Researcher: The target is an ASCH domain-containing protein from Gammaproteobacteria: MKTIPMIFNQQMVKALMDGRKTVTRRPLKNQPVKNGAFWDFKWGAVSSFDYLPIVAGHATANAAPFKVGDLIWVRETFCFGRLDEADAEHPADRTLFIDQGCGNEYCIQKEWAVYKGVEELDEVKWKPSIHMPRKSSRLTLRVTDFRCERVQAITDEQASNEGVYPARPSSLLMPYYISFMDLWDELYGNWCKNPWVWVIEFEVIKKNVDEVAK

The starting design is a 64-residue minibinder: MSIQIEANLYMIRKKIKKGKITLEQMEKAKEEMKEQMEENGDDSFEEFDRQYQELLELYKKVNQ

Folding the sequences together gives this model.
């Protein structure tokens, strides 16, 4: 069982907290290149297959960053602040924490601060998610399934589990798929290339990874 | 025509309206979609070409 950090933006952290997001897709770092009816991979063995499940199996066997049972600790935009003990037991009430200037130091997540109206405190020095310490992470994801697919193979139901909201009425046929497609292209710019992705399904546990790993 | 191809055409339409796609990028996406249609045995090329032509006309209007 490994413990692995993963960065989520504010929209996706909110989806995790709300119970709307139970899967995430991340592009393969080294995309295979299509060569006729074959797929060429960059790592130490060149393998080309016409049958996508075999291609996915080859990628998983040689490059899978995760396996079922691994723990992911979520990194998100944060800052350090102070909470009294009452606020620490009820972290959603950040207004009480900010107004009281409490003596306890805690990691304040950007989503939490926005929820309590602390957005009026623009002088808060938010730190990038990549610098979030392991012990400050409030979300752990237990991997329940892991596979390799092409991103456009996502179904409308699977897209809803990515935590997006459905697209407006003009695209009612596949409203979640459209929202996910737009989000993907905003993040990566390569939807139309139909990249290969790791599909990571998980259980969200609202605890620090070191509490879960015990 | 597959749902994936229709969604890609919709994506291109949105990018045209936002001024975030070039003709070169549109042509590359068209070739990739046609290759995907051939691989999947989707022979609705006449309908595809009609919808793509509508996108080209939209592109010209937005970029006048």

How does it sit?

Modeller: Every structure and effect on binding here is computed, not measured. On the binder's first helix, I3, A7 and Y10 rest against target M174, Y177 and I178 respectively, while M11 lies against M181, D185 and W191. Binder Q4 hydrogen-bonds to the backbone of target Q152, and N8 to W191. Binder K14 and K15 form salt bridges with target D182 and D185. On the second helix, K28 sits near the target's like-charged K193, and E39 pairs with its K34.

Researcher: The first trial is E39S, replacing the glutamate that touches and pairs with target K34. What happens?

Modeller: It is expected to hurt. Serine is shorter and uncharged, but the variant has no reliable placement on the target, so the cause is uncertain.

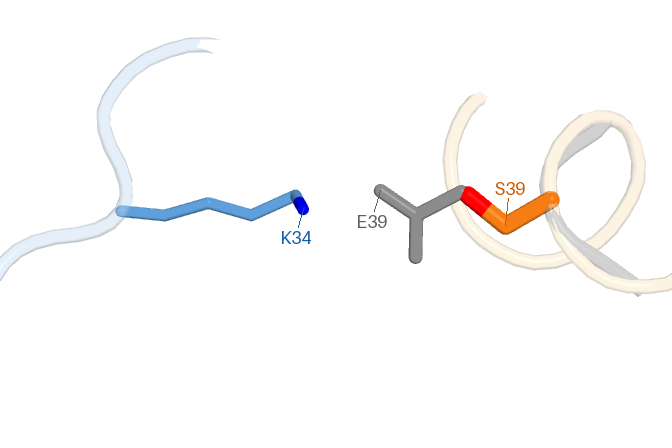
E39S laid onto the parent's pose near target K34, with the old side chain gray, the new one orange and target residues blue. Each close-up shows one of several predicted models, with close polar atoms joined by dashes; the text goes by what most predictions agree on, which may be fewer bonds.

Researcher: What about M11N, where methionine lies against target M181, D185 and W191?

Modeller: That variant is expected to be a far weaker binder. No dependable pose emerges, probably because a short, polar amide cannot cover this largely hydrophobic patch.

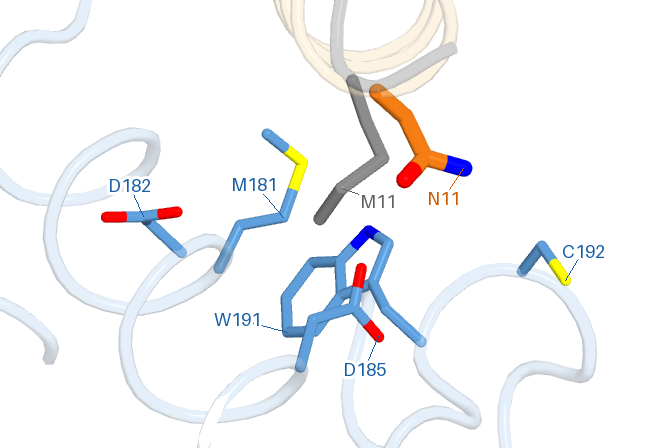
M11N with target M181, D182, D185, W191 and C192.

Researcher: E39Q keeps the size of the residue facing target K34 but removes its charge. How does it fare?

Modeller: It is less likely to bind, by the model, and its placement is uncertain. Matching glutamate's shape is apparently not enough.

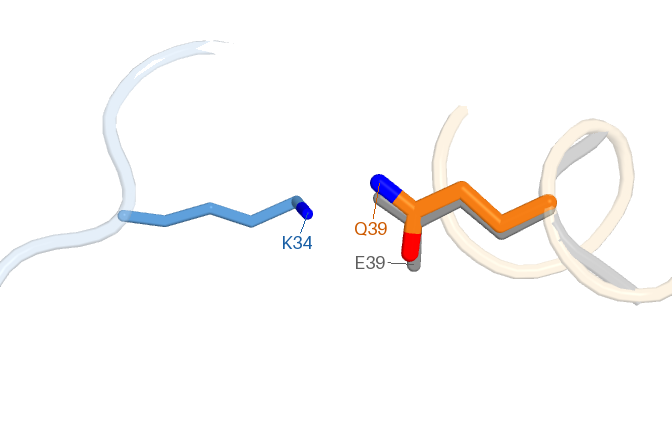
E39Q laid onto the parent's pose beside target K34.

Researcher: And M11R, at the contact with target M181, D185 and W191?

Modeller: This substitution is expected to hurt badly, leaving no convincing pose. Arginine could in principle pair with D185, but as with asparagine, the patch seems to need a nonpolar side chain.

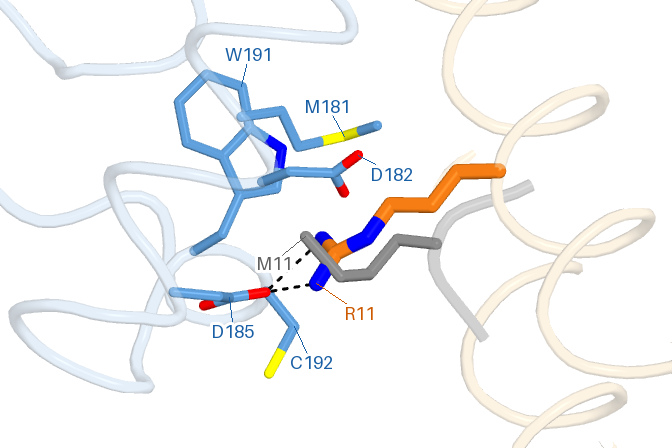
M11R among target M181, D182, D185, W191 and C192.

Researcher: N8T changes the hydrogen-bond partner of target W191. What follows?

Modeller: A much stronger binder is expected, and N8T enters the parent sequence. Threonine keeps the hydrogen bond and also presses against W191, while binder A7 gains contact with target M181. Its hydroxyl and methyl groups probably suit a site that offers both polar and hydrophobic contact.

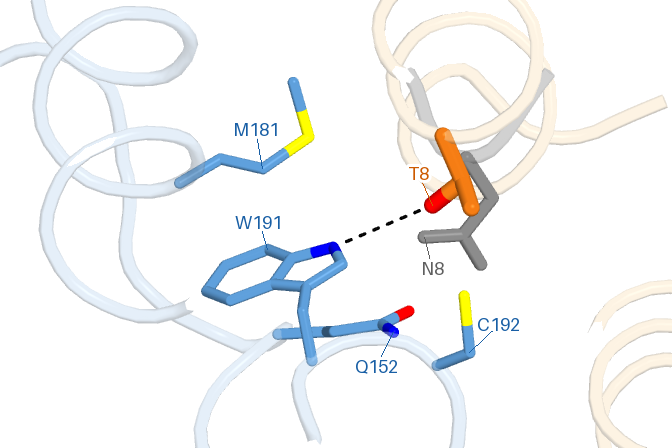
N8T with target Q152, M181, W191 and C192.

Researcher: In this parent sequence, E39 touches target K34 and W39 and pairs with R150. What does E39D do?

Modeller: It makes binding much less likely, by the model. The shorter aspartate ends up near target D50, which may repel it. Target C192 also gains contact with binder I12 and loses it with E32.

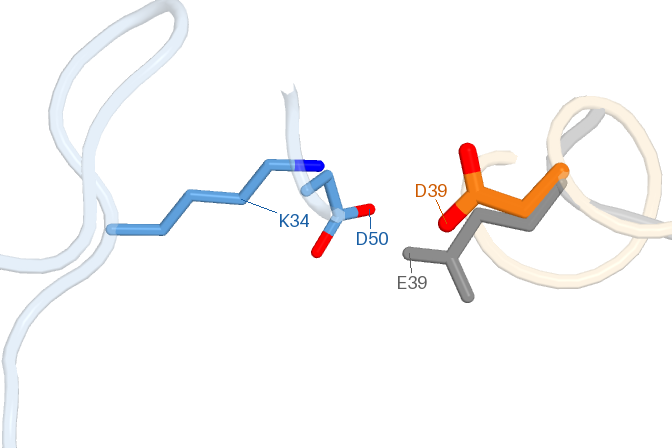
E39D near target K34 and D50, with the old binder laid onto the new pose.

Researcher: E32D makes the same shortening on the second helix, where glutamate rests against target C192 and K193. What is the result?

Modeller: It is expected to help, and is carried forward. Aspartate retains both contacts and adds a salt bridge to K193, suggesting that the shorter chain positions its charge better.

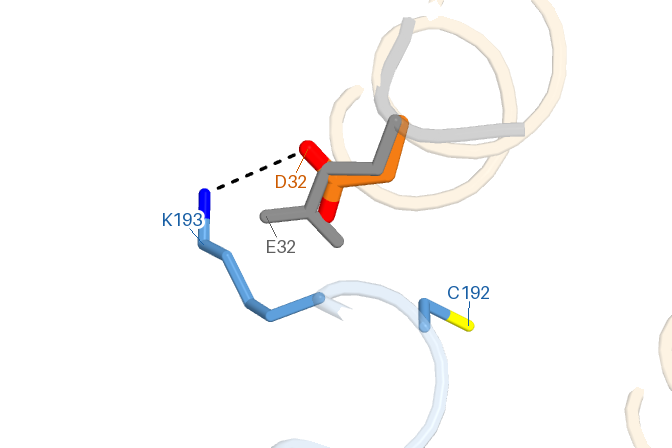
E32D beside target C192 and K193.

Researcher: What of K14R, at the salt bridge to target D182?

Modeller: The variant is expected to be a stronger binder and becomes the parent sequence. The bridge persists, although binder D32 stops packing against target K193. Arginine's broad guanidinium group may engage D182 better, but the contacts alone don't explain the gain.

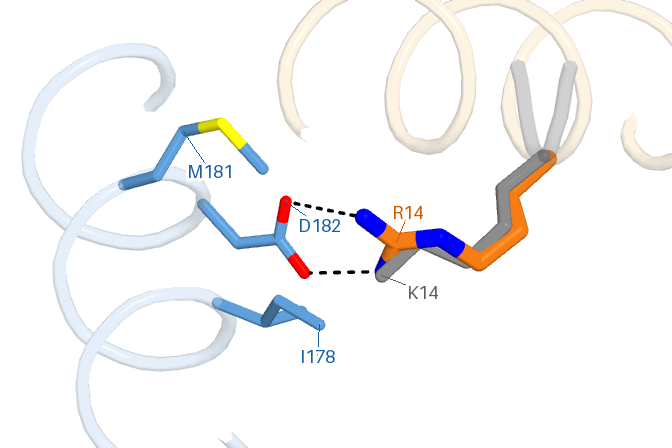
K14R with target I178, M181 and D182.

Researcher: And R14Q, putting a neutral amide opposite target D182?

Modeller: By the model, that is far less likely to bind. Glutamine makes no lasting contact with the target, which suggests that this position depends on positive charge.

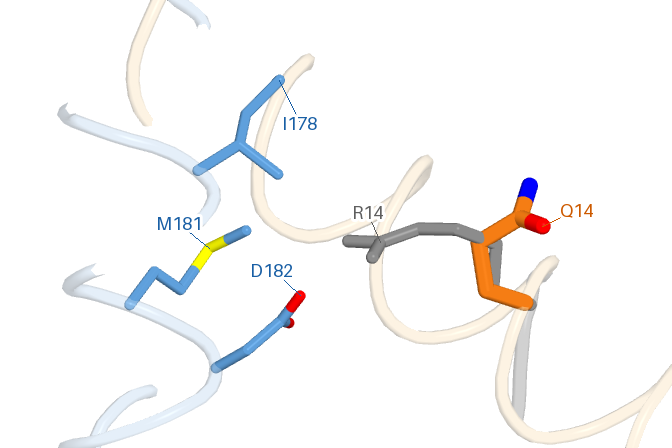
R14Q with target I178, M181 and D182.

Researcher: I3V trims the side chain lying on target M174. Does that matter?

Modeller: Predicted binding is about the same, and I3 stays. Valine still reaches M174, so the extra carbon appears dispensable.

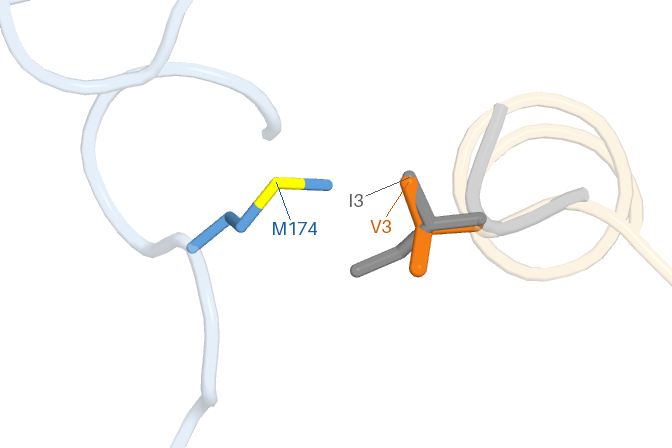
I3V beside target M174.

Researcher: K15 pairs with target D185. How does K15R compare?

Modeller: It is expected to be a much weaker binder. Arginine bridges to both D182 and D185 and lies against the latter. However, binder A7 loses target M181, T8 loses its hydrogen bond to W191, and M11 loses D185. Accommodating the larger group may shift the helix at its neighbours' expense.

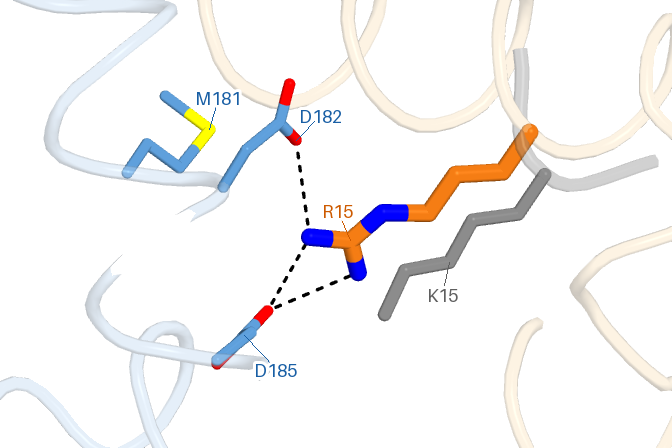
K15R with target M181, D182 and D185.

Researcher: E39K reverses the charge that meets target K34, W39 and R150. What is predicted?

Modeller: It is expected to hurt greatly. The binder cannot be placed with confidence, perhaps because K34 and R150 repel the incoming lysine.

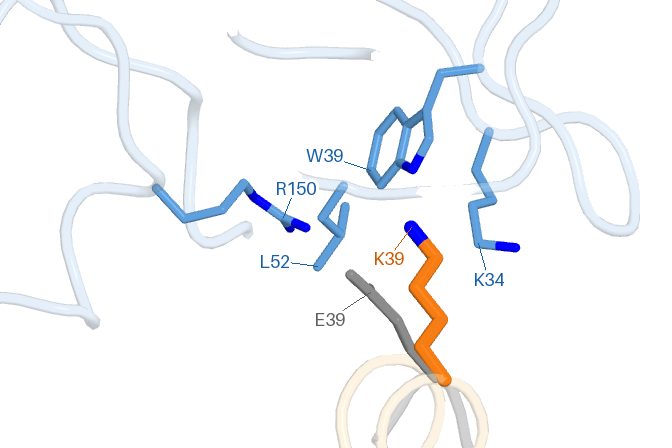
E39K laid onto the parent's pose near target K34, W39, L52 and R150.

Researcher: How about K15L, replacing the partner of target D185 with a hydrophobic residue?

Modeller: Binding becomes far less likely, by the model, and no trustworthy pose remains. Leucine cannot form the salt bridge and would probably leave D185 without a compensating charge.

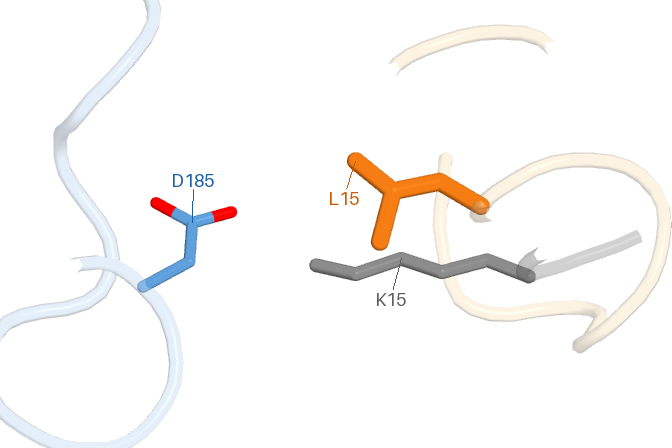
K15L beside target D185.

Researcher: K28 sits close to the positive target K193. What does K28R change?

Modeller: Expected binding is essentially unchanged, so K28 remains. Arginine has no consistent target contact, suggesting that this position contributes little.

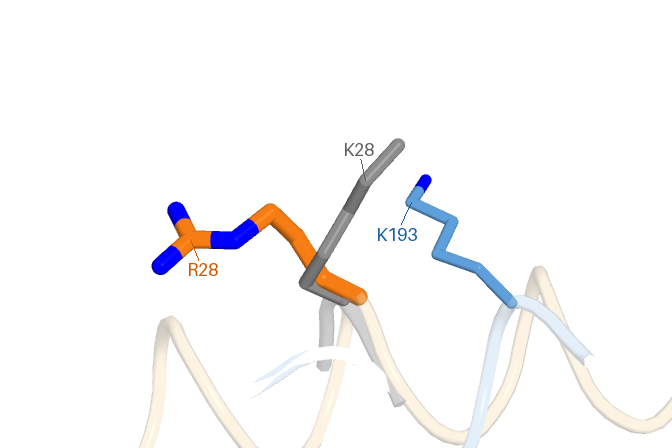
K28R near target K193.

Researcher: Q4 now simply rests against target Q152. What about Q4S?

Modeller: A weaker binder is expected. Serine touches Q152 and hydrogen-bonds to it, and binder T8 regains packing against target W191 that the parent sequence has lost. These contacts don't account for the decline.

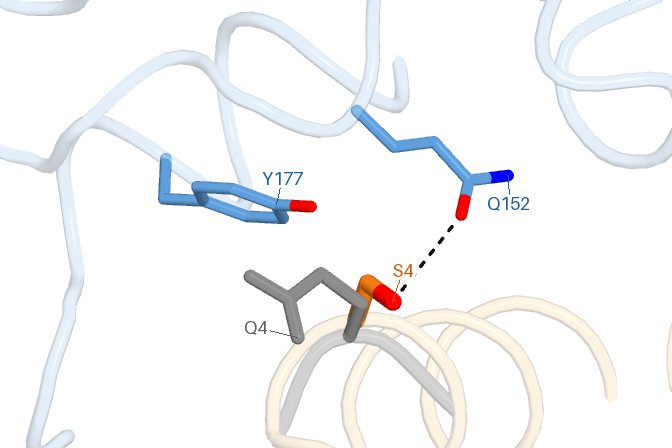
Q4S with target Q152 and Y177.

Researcher: E39P puts proline where glutamate meets target K34, W39 and R150. How does that trial go?

Modeller: It is about as likely to bind, by the model, and E39 is retained. Proline makes no sustained target contact, and binder Q36 loses a hydrogen bond to target Q152. Meanwhile, binder T8, D32 and M33 gain packing against target W191, K193 and C192 respectively. That adjusted fit may offset the losses.

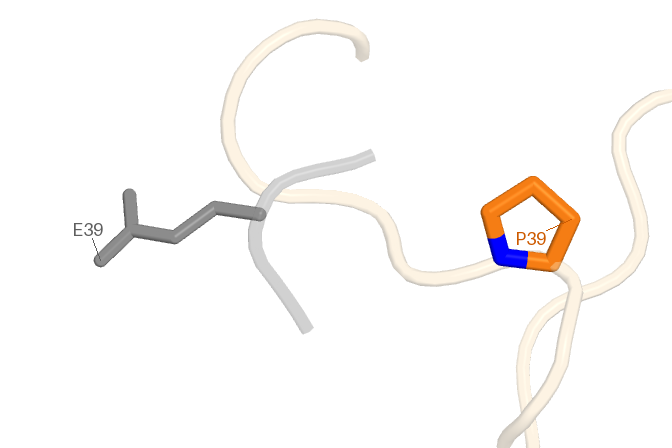
E39P with the old binder laid onto the new pose and no target residue close enough to draw.

Researcher: And D32Q, where aspartate touches target C192 and pairs with K193?

Modeller: That substitution is expected to hurt severely, with no reliable pose. Glutamine is both longer and neutral, so it probably forfeits the well-placed charge pair.

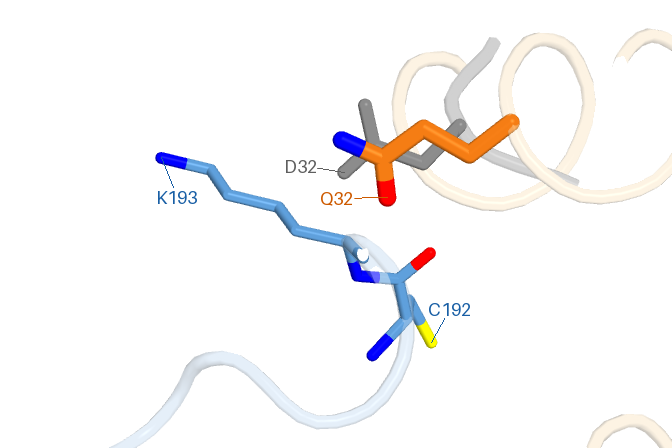
D32Q beside target C192 and K193.

Researcher: Which design comes out best overall?

Modeller: The one carrying N8T, K14R and E32D. It has a confidently predicted interface and is expected to be a far stronger binder than the starting design. Its sequence is: MSIQIEATLYMIRRKIKKGKITLEQMEKAKEDMKEQMEENGDDSFEEFDRQYQELLELYKKVNQ

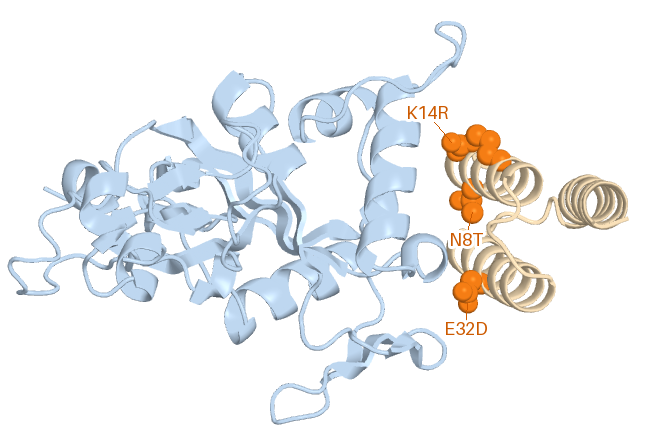
The final complex, with the target pale blue, the binder pale orange and side chains that differ from the start as orange spheres.

Researcher: So what does this target want from a binder?

Modeller: The predictions favor a first helix with a hydrophobic face: isoleucine or valine at 3 against target M174, A7 against Y177 and M181, Y10 against L172 and I178, and M11 against M181. Threonine at 8 suits target W191, and glutamine at 4 is preferred to serine beside target Q152. Alongside that face, binder R14 and K15 meet target D182 and D185. Shape matters as well as charge, since arginine is expected to help at 14 and hurt greatly at 15.

On the second helix, they favor aspartate at 32 for target C192 and K193, and glutamate at 39 for target K34, W39 and R150. Proline is tolerated at 39 with a rearranged set of contacts, and position 28 accepts lysine or arginine.

They argue against polar or charged replacements for binder M11, neutral residues at 14, 15 or 32, and serine, glutamine, aspartate or lysine at 39. They also discourage adding a salt bridge at the cost of the first helix's fit against target M181 and W191.